The target is hydroxymyristoyl-ACP dehydratase from Nitrospirota: MNTIRREIAACMTDLTESNHVLTSHFTFPDDFVGFQGHFPARKILPGVCQIQCVRFMLERWSTRTVALKEIVGAKYFAPIVPSEQVTCTCKEVRDTSEIFVLKAVLTKGEQKISEIKLKVRFVENNAEQ

The starting antibody Fv, numbered sequentially along each chain, is: VH: QVQLQESGPGLVKPSETLSLTCSVSGASISDYFWIWIRQPAGKGLEWIGRFLYRARAHYNPSLRSRVTMSVDTSKNQFSLKLTSVTAADTAVYYCARDLSGFIPLGLVGYWGQGTLVTVSS VL: DIQMTQSPATLSASVGDRVSITCRASQSNIIGPAWYQQKPGKAPKLLIYKADRLHSGVPSRFSGSGSGSEFTLTISSLQPDDFAIYYCQQVGVNSSTFGQGTKVEIK

Folding the sequences together gives this model.
């Protein structure tokens, strides 16, 4: 379980924040674990990995664990293949211990890849062990 | 409690490979993100690289062509190799662990004692 | 890579003084930096992360502030134990850069 989440975190290249909007970039190498069996002839990143990218952005920004309460919606418009740099933008992010809803959009250049809407809560976790 | 200890030759000849090992106690090597940092005498800190077991290592771009990190889970150790060394590579080398075991915060929470490596003929 | 420039390089102060160290990033909108203290012959210790969050066990006289590209470490009343070198860290996702250090020494 933790191995794939840690592998996704290793594909994140940066993280910036402006006016409660988070932006990060991800690049998945050809040998990324999430491509195993998906699919032998054409490697495509599973949709659940995109949701994990959003979780790790929130965790890295907040220094807290994210409890995913609900996938309110997920729309997938285009595939992600190896070595493509994708941009993930999270809006309506809140620095709170209460449950909140955020919207994430993944793009490659101007091409929209997906829209994800999540209900989450931050759990105070050990940034400090 | 987590403890880290660097080991390896204190003297390395120019053009050869610097090799260091970090022995870890109080934590499993496979569960955390591991870091190498160095500090030349009288100078600041320089990040060398970060490693997670069974994941891609990430290196400081200025050192990337010369650096390799690896792990030996049976000995609970991780290692640094730096090739083609020069006098500029003389420094105290620290092994370290990310503060968080779950997400890579990039914060250096646990440090070894440091070991001086001198590059000299 | 994001460069971190600290100022001043050296700061002479007396016990009880309020001292401030500045760290400027070469890019704006970074996630807030960390600050470390290093005493001679010792490994650094984490003081502050995410610009203004105090690491466990660090005395409350230490504080951090700033946003965007300019950040400050402040010691409200300098103690004898605080004479050390201080580093800021741009906390990168895959790699980090440190400021060049600020030595706080006795006047």
């Amino acid at each position: 379980m933790n191995t794939i989440r840690r592998e996704i975190a290793a594909c994140m290249t940066d993280l910036t924040e402006s006016n409660h909007v988070l932006t990060s970039h991800f690049t998945f190498p050809d040998d990324f674990v999430g491509f195993q069996g998906h699919f032998p002839a054409r490697k495509i990143l599973p949709g659940v990995c995109q949701i994990q990218c959003v979780r790790f952005m929130l965790e890295r920004w907040s220094t807290r664990t994210v409890a995913l309460k609900e996938i309110v919606g997920a729309k997938y418009f285009a595939p992600i293949v190896p070595s493509e740099q994708v941009t993930c933008t999270c809006k309506e992010v809140r620095d709170t211990s209460e449950i909140f809803v955020l919207k994430a959009v993944l793009t490659k250049g101007e091409q929209k890849i997906s829209e994800i809407k999540l209900k989450v809560r931050f759990v105070e976790n050990n940034a400090e062990q | 409690q987590v403890q880290l200890q660097e080991s390896g030759p204190g003297l390395v000849k120019p053009s050869e490979t610097l090799s260091l090992t970090c022995s870890v106690s109080g934590a499993s090597i496979s569960d955390y993100f591991w870091i190498w940092i160095r500090q030349p005498a009288g100078k600041g800190l320089e990040w060398i690289g970060r490693f997670l077991y069974r994941a891609r290592a990430h290196y400081n771009p200025s050192l990337r062509s010369r650096v390799t990190m690896s792990v030996d889970t049976s000995k609970n150790q991780f290692s640094l190799k730096l090739t083609s060394v020069t006098a500029a590579d003389t420094a105290v080398y620290y092994c370290a662990r990310d503060l968080s075991g779950f997400i890579p915060l990039g914060l250096v929470g646990y440090w070894g004692q440091g070991t001086l490596v001198t590059v000299s003929s | 890579d994001i460069q971190m420039t600290q100022s001043p390089a050296t700061l002479s102060a007396s016990v009880g003084d309020r001292v401030s160290i500045t760290c400027r990033a070469s890019q704006s909108n970074i996630i807030g930096p960390a600050w470390y203290q290093q005493k001679p012959g010792k490994a650094p210790k984490l003081l502050i992360y995410k610009a203004d969050r105090l690491h466990s066990g660090v005395p409350s006289r230490f504080s951090g502030s700033g946003s965007g590209s300019e950040f400050t470490l402040t010691i409200s009343s300098l103690q004898p134990d605080d004479f050390a070198i201080y580093y800021c860290q741009q906390v990168g996702v895959n790699s980090s850069t440190f400021g060049q250090g600020t030595k706080v020494e006795i006047k």

All structures and binding outcomes described here are computed predictions, and none has been measured.

## Heavy position 103

What happens with heavy I103Y, in CDR-H3, where isoleucine rests against target F56 and E59?

The variant scores below the starting design, which remains the template. Tyrosine keeps the contact with E59 but loses F56. A branched aliphatic side chain probably fits this patch of helix better than a long, rigid ring with a polar tip.

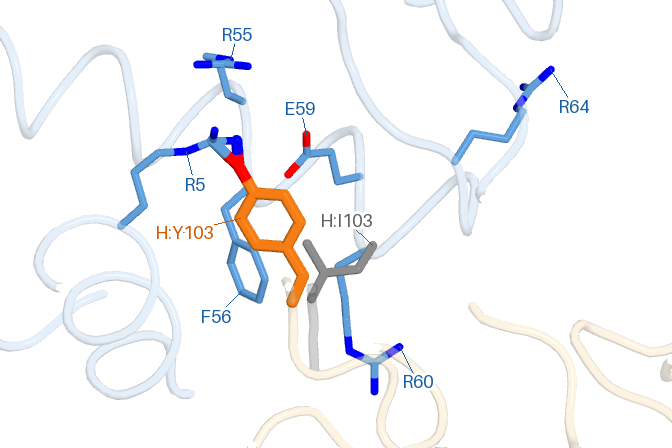
Heavy I103Y near target F56, E59 and R60, with the old side chain gray, the new one orange and target residues blue. Here and below, any dashes link polar atoms that lie close in one sampled model; some don't hold up in repeat predictions, and the text doesn't count them.

## Heavy 107 and light 55

Neither heavy L107 in CDR-H3 nor light H55 in CDR-L2 touches the target steadily, so what comes of combining heavy L107E and light H55R?

Together they score above the template, and both are carried forward. Light R55 forms a salt bridge with target E128, while heavy E107 has no steady partner. The heavy G101 backbone gains a hydrogen bond to that of target Q129, though backbone bonds from heavy P104 and light G92 to target R60 disappear. Engaging the target's C-terminal tail may help, but this variant cannot show which change matters.

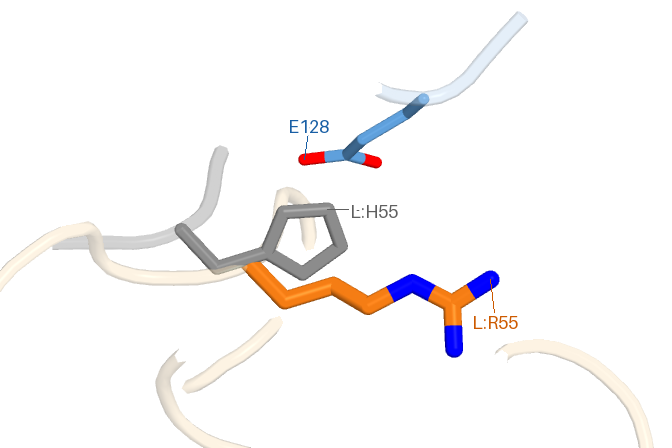
Light H55R with target E128.

## Heavy position 52

Heavy L52, in CDR-H2, lies against target R6. How does L52Y fare?

It scores above the template and takes its place. Tyrosine touches both target R6 and E7, and nearby heavy R54 gains a salt bridge with E7. The broad ring likely covers more of these long side chains than leucine can, and may help position its neighbours.

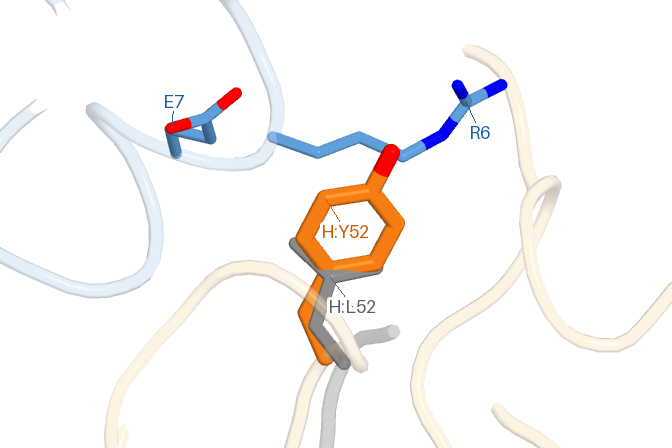
Heavy L52Y with target R6 and E7.

## Heavy position 102

What does heavy F102L do in CDR-H3, where the phenylalanine only grazes target N125 and Q129?

This variant also scores above the template, so leucine is kept. It settles against target T65 and N125, and its backbone hydrogen-bonds to that of Q129. Heavy S100 also bonds to the Q129 backbone, and heavy I103 reaches T65. Replacing the rigid ring with a more flexible side chain may let the loop lie closer to the tail.

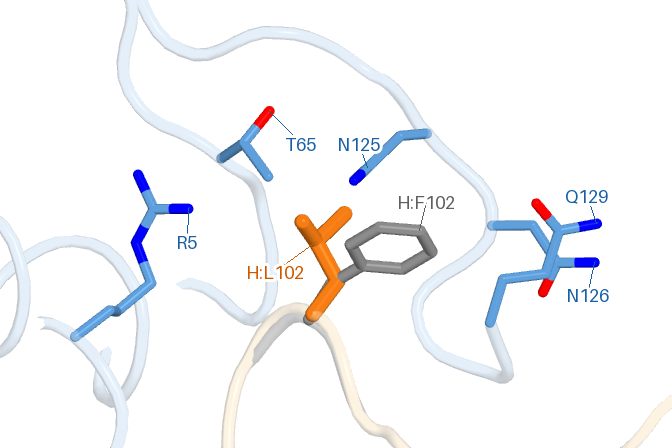
Heavy F102L with target T65, N125 and Q129.

## Heavy position 101

The backbone of heavy G101, in CDR-H3, hydrogen-bonds to target R6 and to the backbone of Q129. What is the effect of G101Y?

The variant scores far below the template, and glycine stays. Tyrosine merely brushes target N2, R6 and Q129, with glycine's hydrogen bonds gone. Heavy S100 loses its bond to Q129, and heavy R56 its salt bridge with target D31. The loop probably needs glycine's small size or backbone freedom to approach so closely.

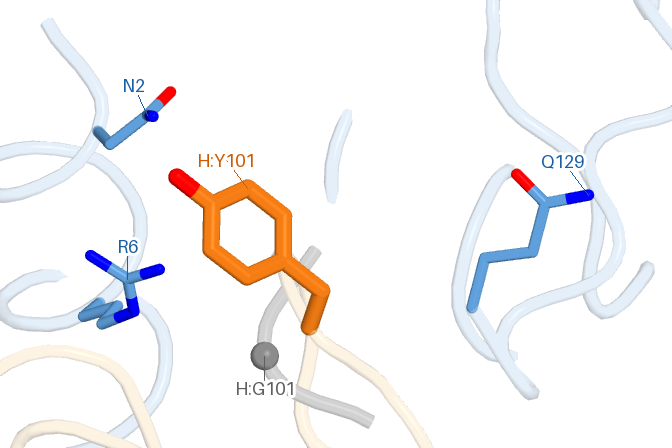
Heavy G101Y with target N2, R6 and Q129.

## Another residue at heavy 102

How does heavy L102R compare, given that leucine contacts target T65 and N125 and shares a backbone bond with Q129?

It scores about level with the template, which keeps leucine. Arginine gives up T65 but preserves the N125 contact and the backbone bond. Since two such different side chains serve similarly, the backbone's placement likely matters more here than charge.

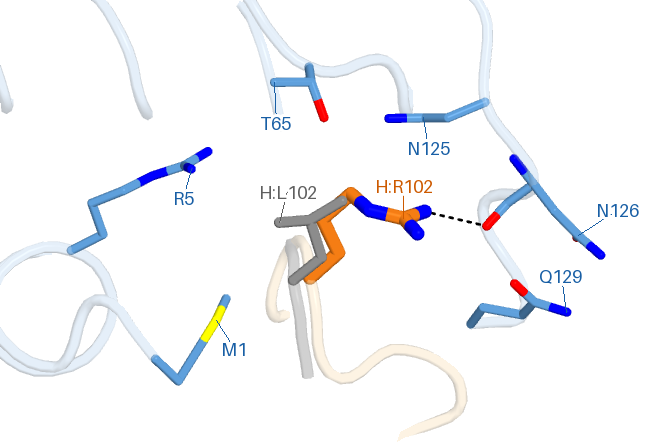
Heavy L102R with target T65, N125 and Q129.

## Heavy position 54

In CDR-H2, heavy R54 lies along target E7 and forms a salt bridge with it. What follows from R54Y?

The result scores far below the template, so arginine is retained. Tyrosine hardly reaches E7, and the contacts of heavy P104 with target R6 and light V93 with target F56 are lost. A new salt bridge between heavy D31 and target R6 does not compensate. The likely cost is the missing positive charge opposite E7.

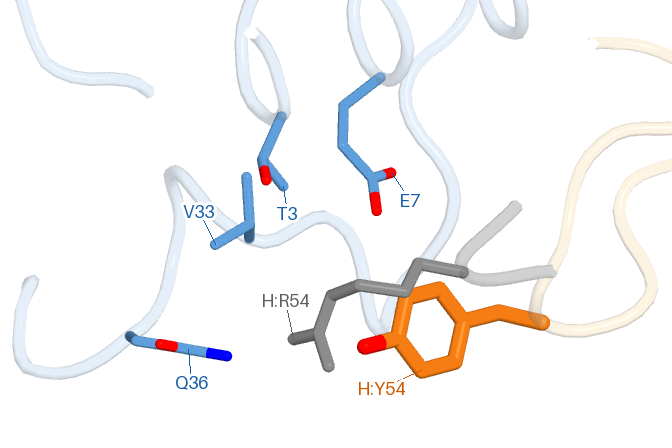
Heavy R54Y with target T3 and E7.

## Light position 55

What happens when light R55A replaces the CDR-L2 arginine that pairs with target E128?

The variant scores about the same as the template, which is left unchanged. Alanine makes only faint contact with E128, and heavy S100 loses its bond to target Q129. This salt bridge seems to contribute little, perhaps because it is exposed to water. It is therefore a doubtful explanation for the earlier gain from heavy L107E with light H55R.

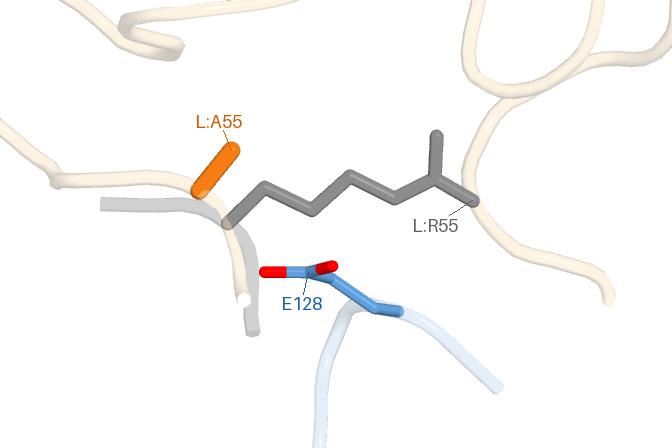
Light R55A with target E128.

## Heavy 101 and 102

Heavy G101 and L102 both bond to the target Q129 backbone, with G101 also bonding to target R6 and L102 touching target T65 and N125. What do G101K and L102R do together?

The pair scores far below the template, and neither is adopted. Both new residues just skim Q129, their backbone bonds lost, and heavy S100 loses its bond there too. Because L102R alone makes little difference, G101K is the likelier cause. That agrees with G101Y, suggesting little room for a large side chain at 101.

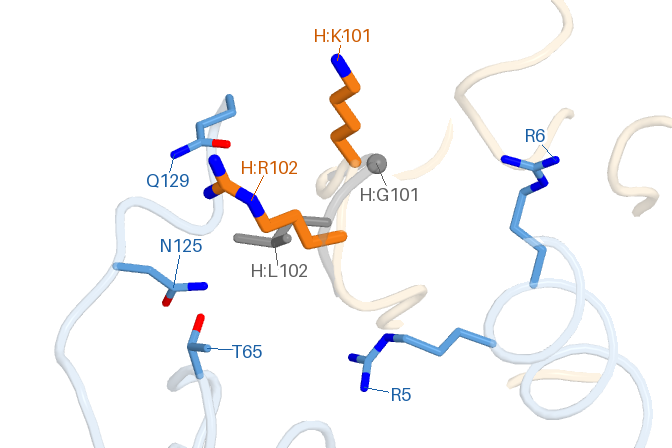
Heavy G101K and L102R with target R6, T65, N125 and Q129.

## Another residue at heavy 54

How does heavy R54Q fare, putting a neutral amide in place of the arginine that pairs with target E7?

It scores below the template, though less severely than tyrosine, and arginine stays. Glutamine scarcely touches E7, and heavy P104 again loses target R6. Both replacements point to a need for arginine's charge and reach, with the ring perhaps adding a poor fit.

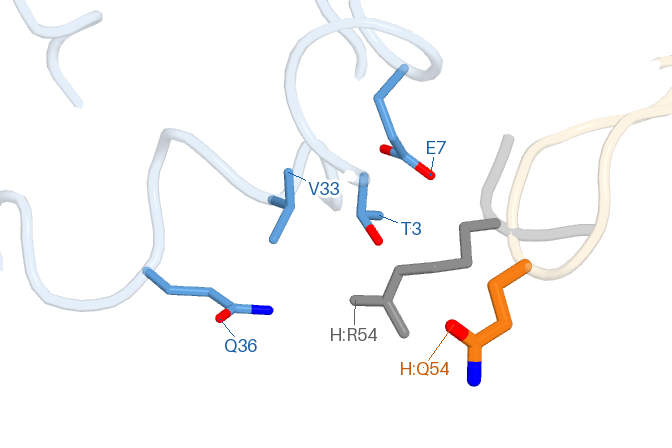
Heavy R54Q with target T3 and E7.

## Heavy position 106

Heavy G106, in CDR-H3, has no lasting contact with the target. What comes of G106I?

This variant scores above the template and becomes the new one. Isoleucine has no lasting target contact either, but its surroundings rearrange. Heavy E107 gains a salt bridge with target R60, and the heavy S100 backbone bonds to target R6. Meanwhile heavy L105 loses its backbone bond to R60, and light R55 its bridge to target E128. The benefit is presumably indirect, perhaps from a branched side chain restricting the loop's shape.

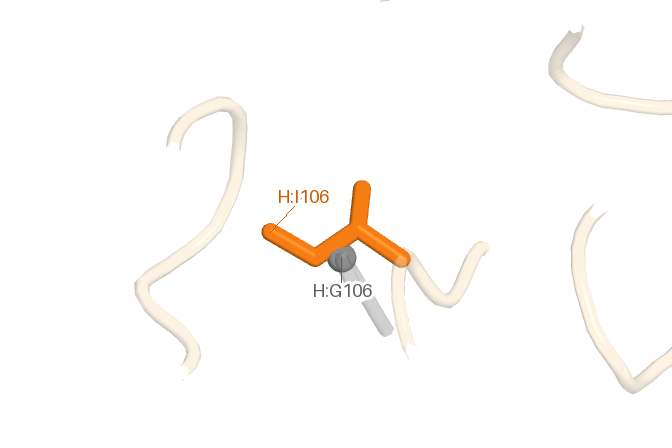
Heavy G106I, with no target residue close enough to be drawn.

## Heavy 31 and light 31

In CDR-H1, the heavy D31 backbone bonds to target R6, and in CDR-L1, light I31 leans on target R60. What is the effect of heavy D31G with light I31S?

The combination scores far below the template and is dropped. Glycine keeps the backbone bond, but serine finds no steady contact, and the antibody shifts on the target. Heavy F33 loses target R6, and heavy H58 its bond to target A10. Losing the nonpolar cover on R60 could be responsible, as could losing the negative charge near R6; neither change is tested alone.

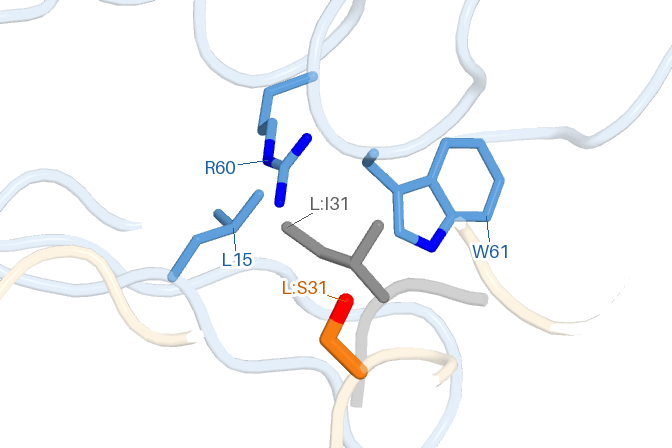
Light I31S with target L15, R60 and W61.

## Heavy position 104

What does heavy P104W do in CDR-H3, where proline sits among target R5, R6, A9 and F56?

It scores far below the template, which keeps proline. No reliable bound arrangement is predicted, so tryptophan's contacts cannot be described. Its large rings probably overfill the space between the target's helices, and the loop may also need proline's rigidity.

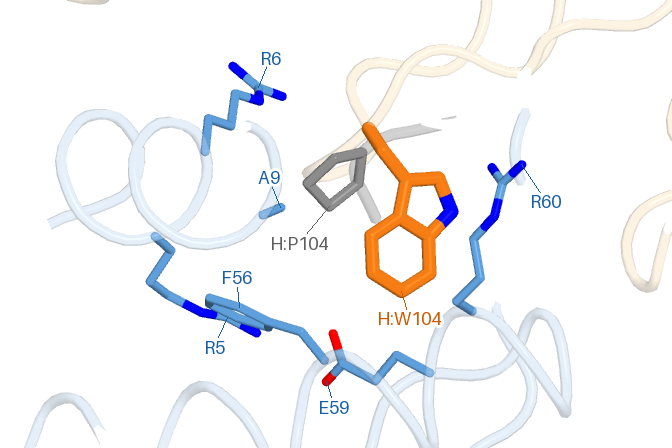
Heavy P104W with target R5, R6, A9 and F56.

## Heavy position 50

Heavy R50, in CDR-H2, makes only glancing contact with target A10. How does R50Q turn out?

The variant scores far below the template, and arginine remains. Glutamine has no steady target contact, while heavy F33, R54 and L102 lose their packing against target R6, E7 and T65, respectively. The arginine's own slight contact does not explain so large a drop; it may support the surrounding loops.

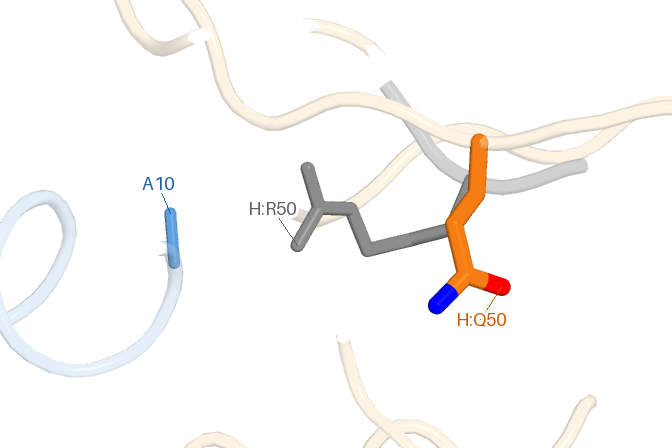
Heavy R50Q with target A10.

## The resulting design

The best design carries heavy L52Y, F102L, G106I and L107E with light H55R. It scores far above the start, and its interface is predicted with confidence.

Its sequence is: VH: QVQLQESGPGLVKPSETLSLTCSVSGASISDYFWIWIRQPAGKGLEWIGRFYYRARAHYNPSLRSRVTMSVDTSKNQFSLKLTSVTAADTAVYYCARDLSGLIPLIEVGYWGQGTLVTVSS VL: DIQMTQSPATLSASVGDRVSITCRASQSNIIGPAWYQQKPGKAPKLLIYKADRLRSGVPSRFSGSGSGSEFTLTISSLQPDDFAIYYCQQVGVNSSTFGQGTKVEIK

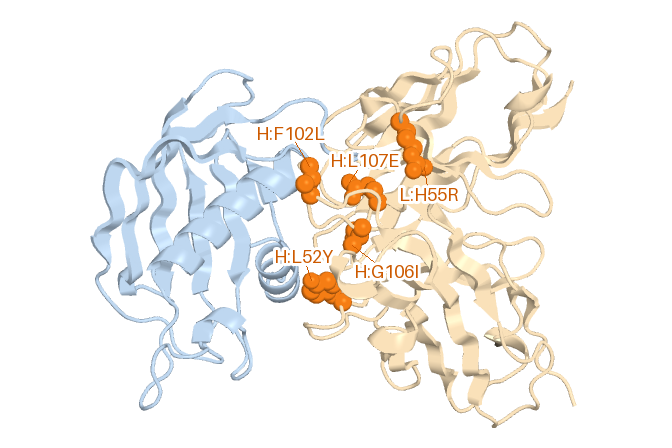
The whole final complex, with the target pale blue, the binder pale orange and side chains that differ from the start as orange spheres.

## What this target wants

At the target helix bearing R6 and E7, the predictions favor an aromatic ring at heavy 52 and arginine at heavy 54. Target R6 is central, also meeting heavy F33, heavy D98 and the backbones of heavy D31 and S100.

Around target F56 to T63, they favor compact nonpolar side chains: isoleucine at heavy 103 and proline at heavy 104. Target R60 is flanked by heavy L105 and light I31 and paired with heavy E107, although these contributions are not isolated. Isoleucine at heavy 106 appears to help indirectly.

At the target's tail, they favor close backbone contact with Q129, with glycine at heavy 101 and leucine or arginine at heavy 102. A positive charge at light 55 appears optional.

The changes to avoid, on these predictions, are large side chains at heavy 101, bulky aromatics at heavy 103 and 104, neutral replacements at heavy 54, and heavy D31G combined with light I31S. Heavy R50 is also best kept, however little of the target it touches.